# Mutating a helical minibinder against tubulin-specific chaperone A

The starting design was a 63-residue minibinder that laid its third and fourth helices against a helical face of tubulin-specific chaperone A from Agaricales. All structures and binding changes described here were computed, not measured.

Target sequence: MLKRRCGSVTSESIISSLLIFLDSPSNYCTELFIKMSDIAAVRRQLKIKAGSVQRLAKETGVYAKETEQLIARKDKFIADGAEEWDIKNATKMVDESEKMVVDTKTRLDKAVADLKQLIASAKEETNLAQDEELIKAEKIVEETAAL

Starting binder: SYKAEARRYLREDDREGVKAVIRRYGLSGRQARRLRRQIADENDEAANLFHEIAEEVEAEAAQ

On binder helix 3, R30 and R33 formed salt bridges with target E66, R36 with target E59, and R37 with target E59 and D103. The charges then switched sides: binder D41 paired with target R107, and helix 4 residues D44, E45 and E55 paired with target R55, R44 and K58, respectively. Binder N48 and H51 also met target R55.

Each variant was built on the best design so far, called the template, and mutations always refer to the binder.

## 1. R37E, D41E and E45R

Predicted binding for this triple mutant was far worse than the template's. R37E put an acid where target E59 and D103 had met a base, while E45R put a base opposite target R44. D41E lengthened the partner of target R107. Charge repulsion is a plausible cause, but no reliable pose emerged and the three effects could not be separated.

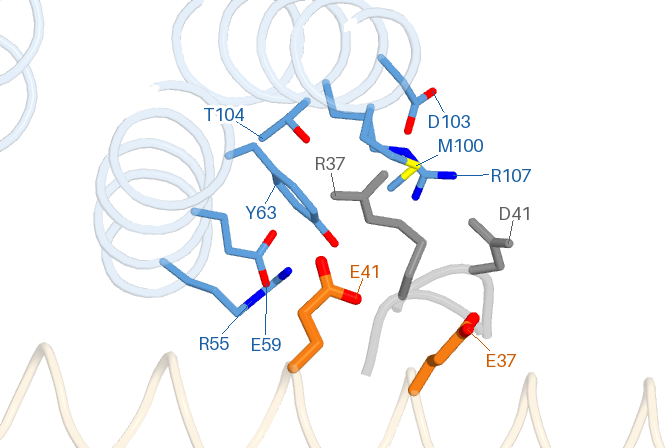
R37E and D41E overlaid on the template's pose near target E59, D103 and R107, with old side chains gray, new ones orange and target residues blue. Each close-up shows one of several predicted models, with close polar atoms joined by dashes; the text counts only contacts that most of the models share.

## 2. E55H

The E55H variant showed greatly reduced binding in the prediction. E55, on helix 4, had formed a salt bridge with target K58, which a mostly neutral histidine would be unlikely to replace. That remains an inference, since the variant could not be placed on the target with confidence.

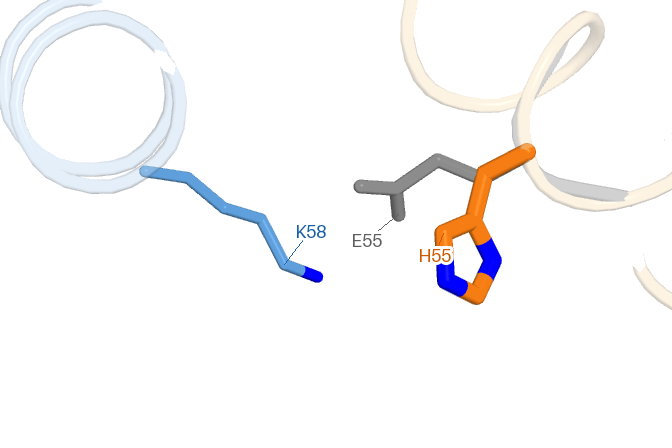
E55H overlaid on the template's pose beside target K58.

## 3. D44Q

The D44Q mutant was expected to bind far less avidly than the template. D44 had linked helix 4 to target S52 by a hydrogen bond and to target R55 by a salt bridge. Glutamine is longer and uncharged, and either difference might explain why no dependable pose was found.

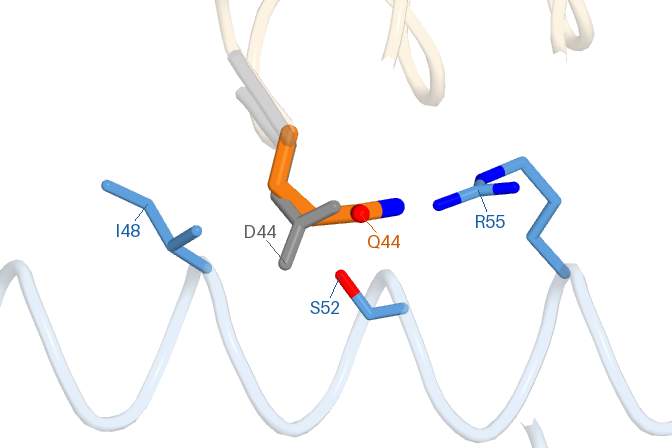
D44Q superimposed on the template's pose, with target I48, S52 and R55.

## 4. E45P, A47I and E55M

Computed binding for this combination fell far below the template's, leaving its placement uncertain. Helix 4 lost the acids that had paired with target R44 and K58, and gained bulk where A47 had grazed target R55. Proline also tends to disrupt helices, so there were several possible culprits.

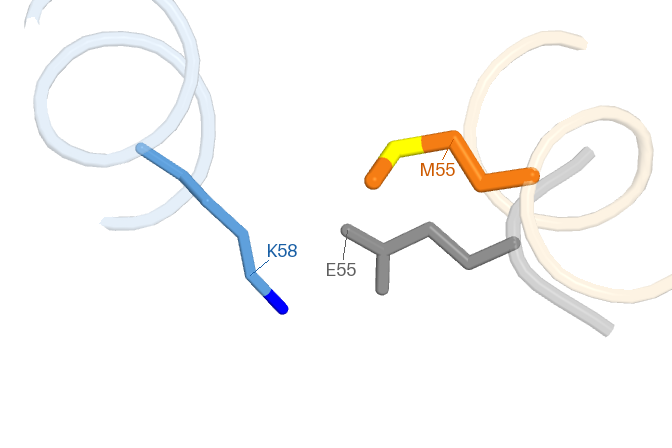
E55M laid onto the template's pose next to target K58.

## 5. E45N

The E45N variant showed reduced predicted binding. Asparagine still rested against target I48, as glutamate had, but the salt bridge to target R44 was gone. Because the packing survived, the result suggests that the negative charge itself was useful at this helix 4 position.

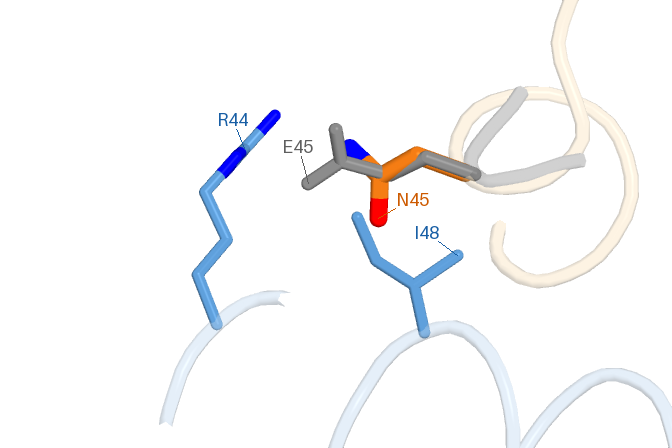
E45N with target R44 and I48.

## 6. R37M, N48D and E55S

This mutant was predicted to bind much less avidly than the template and had no trustworthy pose. R37M removed the charge that had engaged target E59 and D103, and E55S removed the one facing target K58. N48D took away the amide that had donated a hydrogen bond to the backbone of target I48. Any of these could have contributed.

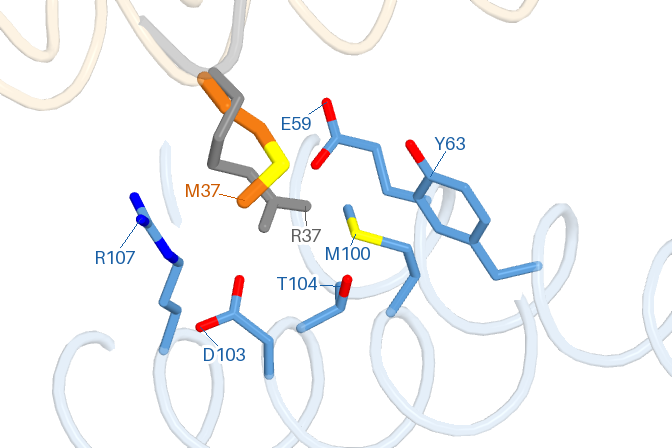
R37M overlaid on the template's pose near target E59, D103, T104 and R107.

## 7. H51F

Predicted binding for H51F was better than the template's. Histidine had packed against target R55 alone, whereas phenylalanine reached from helix 4 to both R55 and K58. These basic residues have long hydrocarbon stems, which probably suited a larger, nonpolar ring.

Elsewhere, binder R36 no longer sat close to the like charge of target R55, and binder R37 traded its salt bridge with target E59 for contact with M100. H51F was carried forward as the new template.

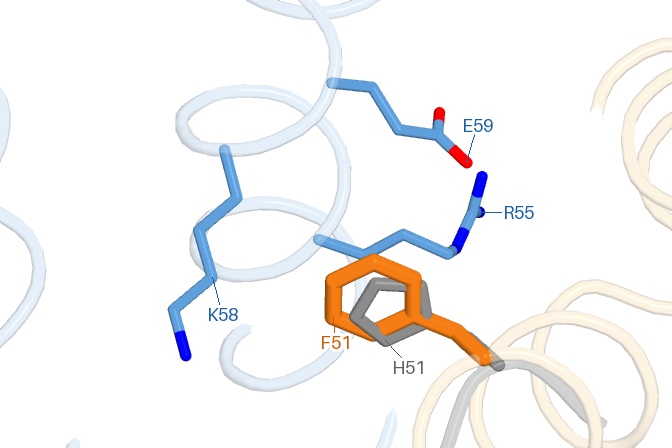
H51F with target R55, K58 and E59.

## 8. R36Q, A40L and D44N

This variant showed sharply reduced computed binding. Q36 held target E59 by a hydrogen bond in place of a salt bridge, and L40, despite its bulk, only skimmed target R55 and R107, as alanine had. N44 lost both the hydrogen bond to target S52 and the salt bridge to R55. That echoed D44Q, although D44N was not tested alone.

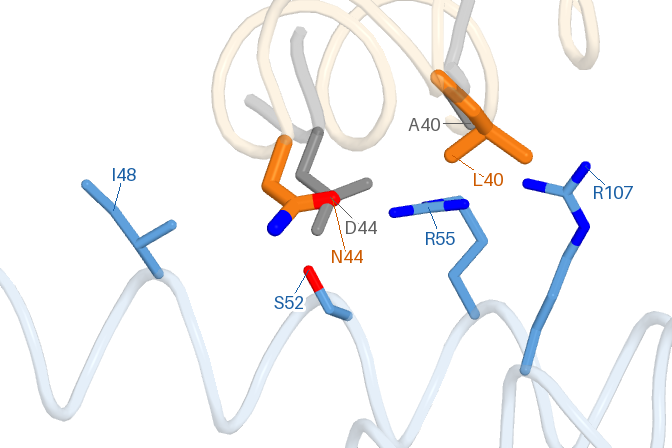
D44N and A40L with target I48, S52, R55 and R107.

## 9. A4E, R36Q and I53V

This mutant was expected to bind about as well as the template, and it was not kept. Binder positions 4 and 53 had no lasting target contact before or after. Q36 again hydrogen-bonded to target E59, while binder R37 regained its salt bridge to that residue, perhaps offsetting the one R36 had made. Binder N48 added a hydrogen bond to the backbone of target S52.

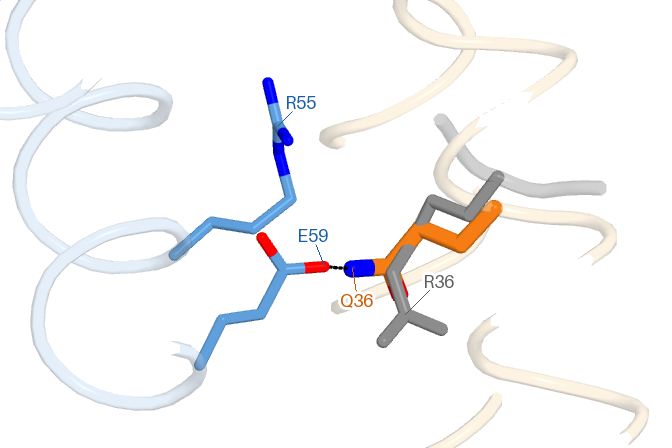
R36Q with target R55 and E59.

## 10. D41W

Modelled binding for D41W was worse than the template's. The helix 3 aspartate had formed a salt bridge with target R107, which tryptophan merely brushed. Binder R37 also stopped packing against R107, and binder D44 lost its hydrogen bond to target S52. The large ring apparently offered little in exchange for the charge pair.

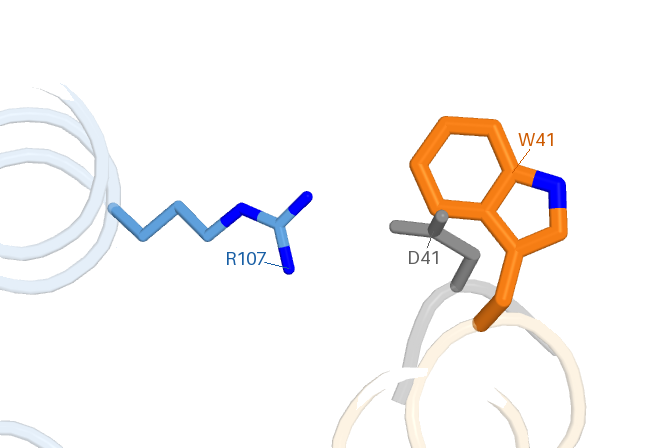
D41W beside target R107.

## 11. A32L

The A32L variant showed essentially unchanged predicted binding and was set aside. Although position 32 lay on helix 3, neither alanine nor leucine engaged the target consistently, so the extra hydrophobic surface presumably had nothing to bind.

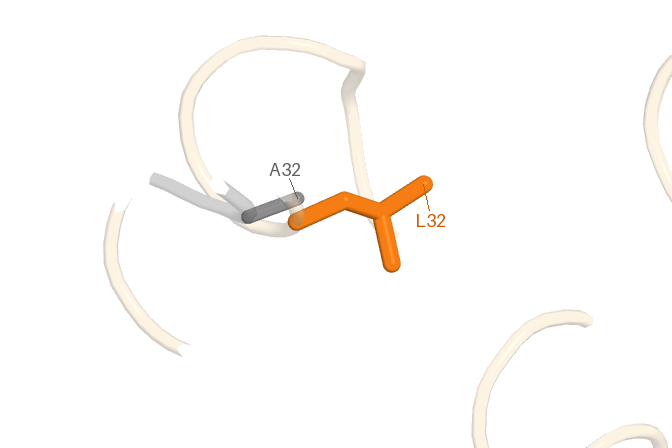
A32L, with no target residue near enough to draw.

## 12. A4E

The A4E mutant was expected to bind less avidly than the template. Neither residue at this helix 1 position made sustained contact with the target, so the contacts do not explain the decline. The same mutation had carried no net cost alongside R36Q and I53V in variant 9.

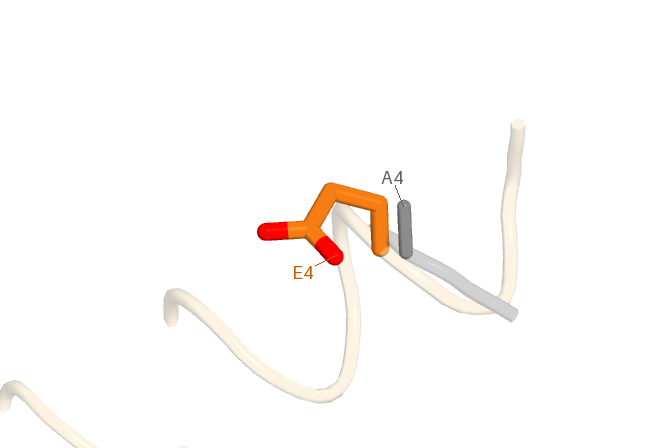
A4E, with no target residue within drawing distance.

## 13. A4E, R30F and R36M

Predicted binding for this trio was far worse than the template's. In the template, binder R30 had formed salt bridges with target E66 and E96, and binder R36 with target E59. F30 still lay against E66 and M36 against target R55 and E59, but neither could pair charges.

Binder R37 recovered its bridge to E59, evidently without rescuing the variant. The lost charges may have mattered, though A4E had been harmful even alone.

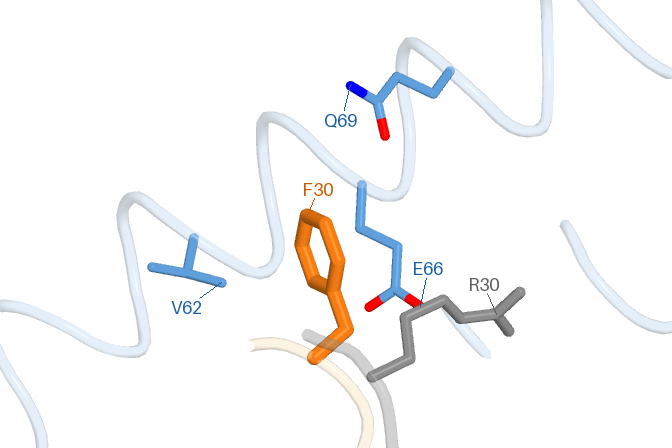
R30F near target V62, E66 and Q69, with the old binder laid onto the new pose.

## 14. R36Q

On its own, R36Q showed about the same computed binding as the template, which stayed in place. Glutamine kept the packing against target R55 and replaced the salt bridge to target E59 with a hydrogen bond. Binder R37 again picked up E59 while leaving target M100, and binder D44 lost its bond to target S52. Position 36 seemed able to spare its charge when its neighbor supplied one.

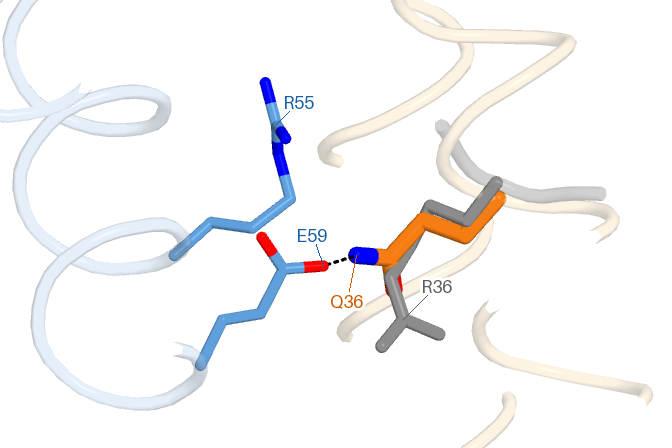
R36Q alongside target R55 and E59.

## 15. R34A

The R34A mutant was predicted to bind much as the template did, and it was not retained. Unlike several other arginines on helix 3, R34 had no regular partner on the target, so trimming it to alanine probably left the interface undisturbed.

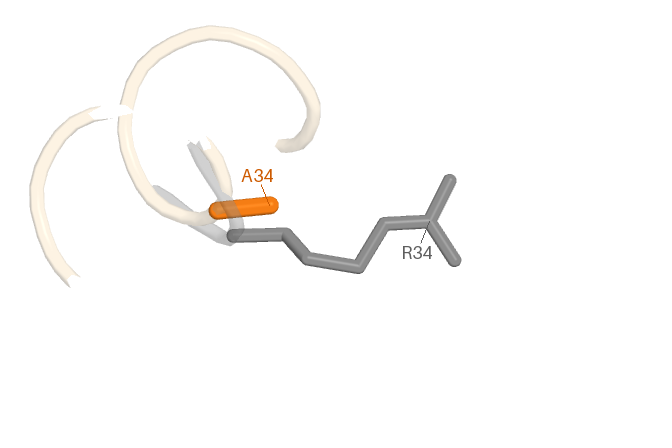
R34A, with no target residue close enough to show.

## 16. R36Q, A40G and I53V

Predicted binding for this combination was better than the template's. Q36 made its familiar hydrogen bond to target E59, and V53 stayed out of the interface. On helix 3, G40 grazed only target R55, where alanine had also grazed R107.

Binder A47 now packed against target R55, binder N48 bonded to the backbone of target S52, and binder R37 bridged to target E59. Binder R33, R37 and D44 lost contacts with target Y63, M100 and S52, respectively. Removing a methyl group at position 40 may have let the helices settle differently, but A40G was never isolated. All three mutations entered the template.

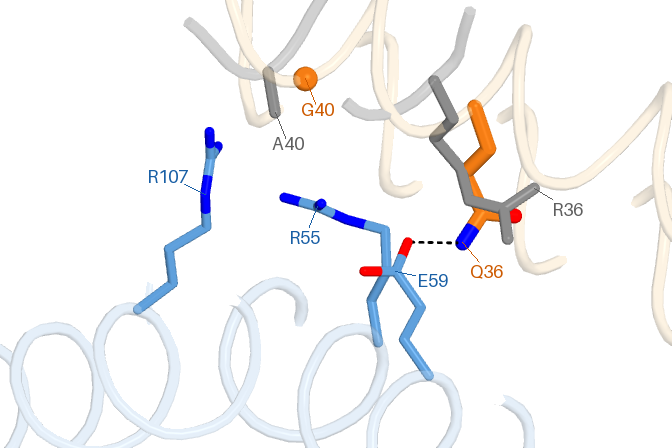
R36Q and A40G with target R55, E59 and R107.

## 17. D13E

The D13E variant showed practically unchanged predicted binding and was not adopted. The mutation lengthened a loop side chain while preserving its charge, and neither version had a persistent contact with the target.

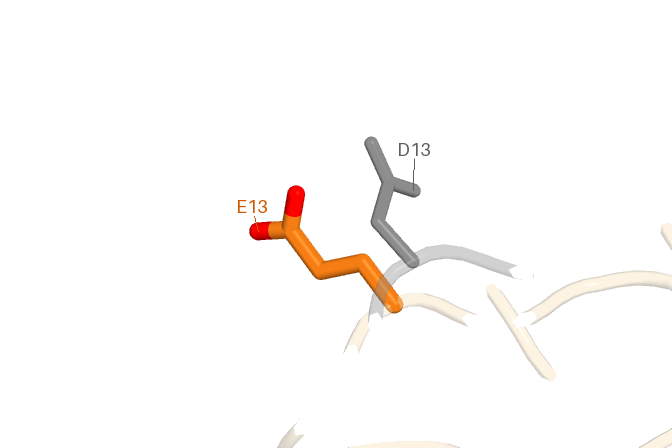
D13E, with no target residue close enough to appear.

## 18. R37K, E45T and N48G

This mutant was expected to bind far less avidly than the template, and it took a different pose. K37 hardly reached target D103, whereas arginine had bonded to target E59, D103 and T104. T45 lacked the salt bridge to target R44, and G48 lost the hydrogen bonds to target I48, S52 and R55. Lysine may be a poor substitute for arginine's broad bonding group, but the blame could not be assigned to one mutation.

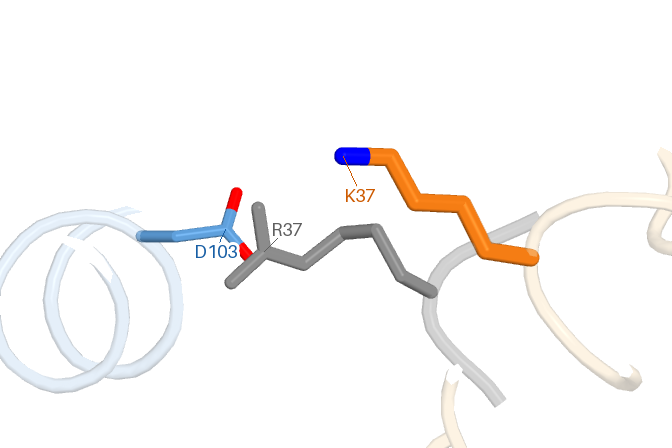
R37K near target D103, with the old binder laid onto the new pose.

## The final design

The best design overall was variant 16, which carried R36Q, A40G, H51F and I53V. Its predicted binding was far better than the starting design's, and its interface was modelled with confidence.

Final binder: SYKAEARRYLREDDREGVKAVIRRYGLSGRQARRLQRQIGDENDEAANLFFEVAEEVEAEAAQ

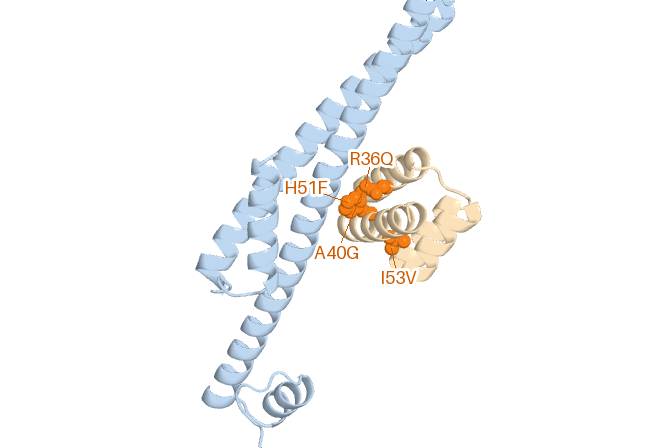
The whole final complex, with the target pale blue, the binder pale orange and the side chains that differ from the start as orange spheres.

## What this target wants from a binder

The predictions favored acids facing the target's basic residues: binder D41 opposite R107, D44 opposite R55, E45 opposite R44 and E55 opposite K58. A single replacement at each weakened predicted binding, most severely at positions 44 and 55. Among these charge pairs, the target preferred phenylalanine to histidine at binder position 51, lying against its R55 and K58.

The favored designs also kept binder R30 and R33 at target E66, binder R37 near target E59 and D103, and the amide of binder N48 on the target backbone. The evidence there was less direct, since R33 was never mutated and the others changed only in combinations. Binder position 36 accepted a polar glutamine, and glycine at 40 was favored together with Q36 and V53.

The predictions argued against neutralizing or reversing the paired charges, with position 36 the exception, and against trading a salt bridge for hydrophobic bulk. Single mutations away from the interface brought no predicted gain.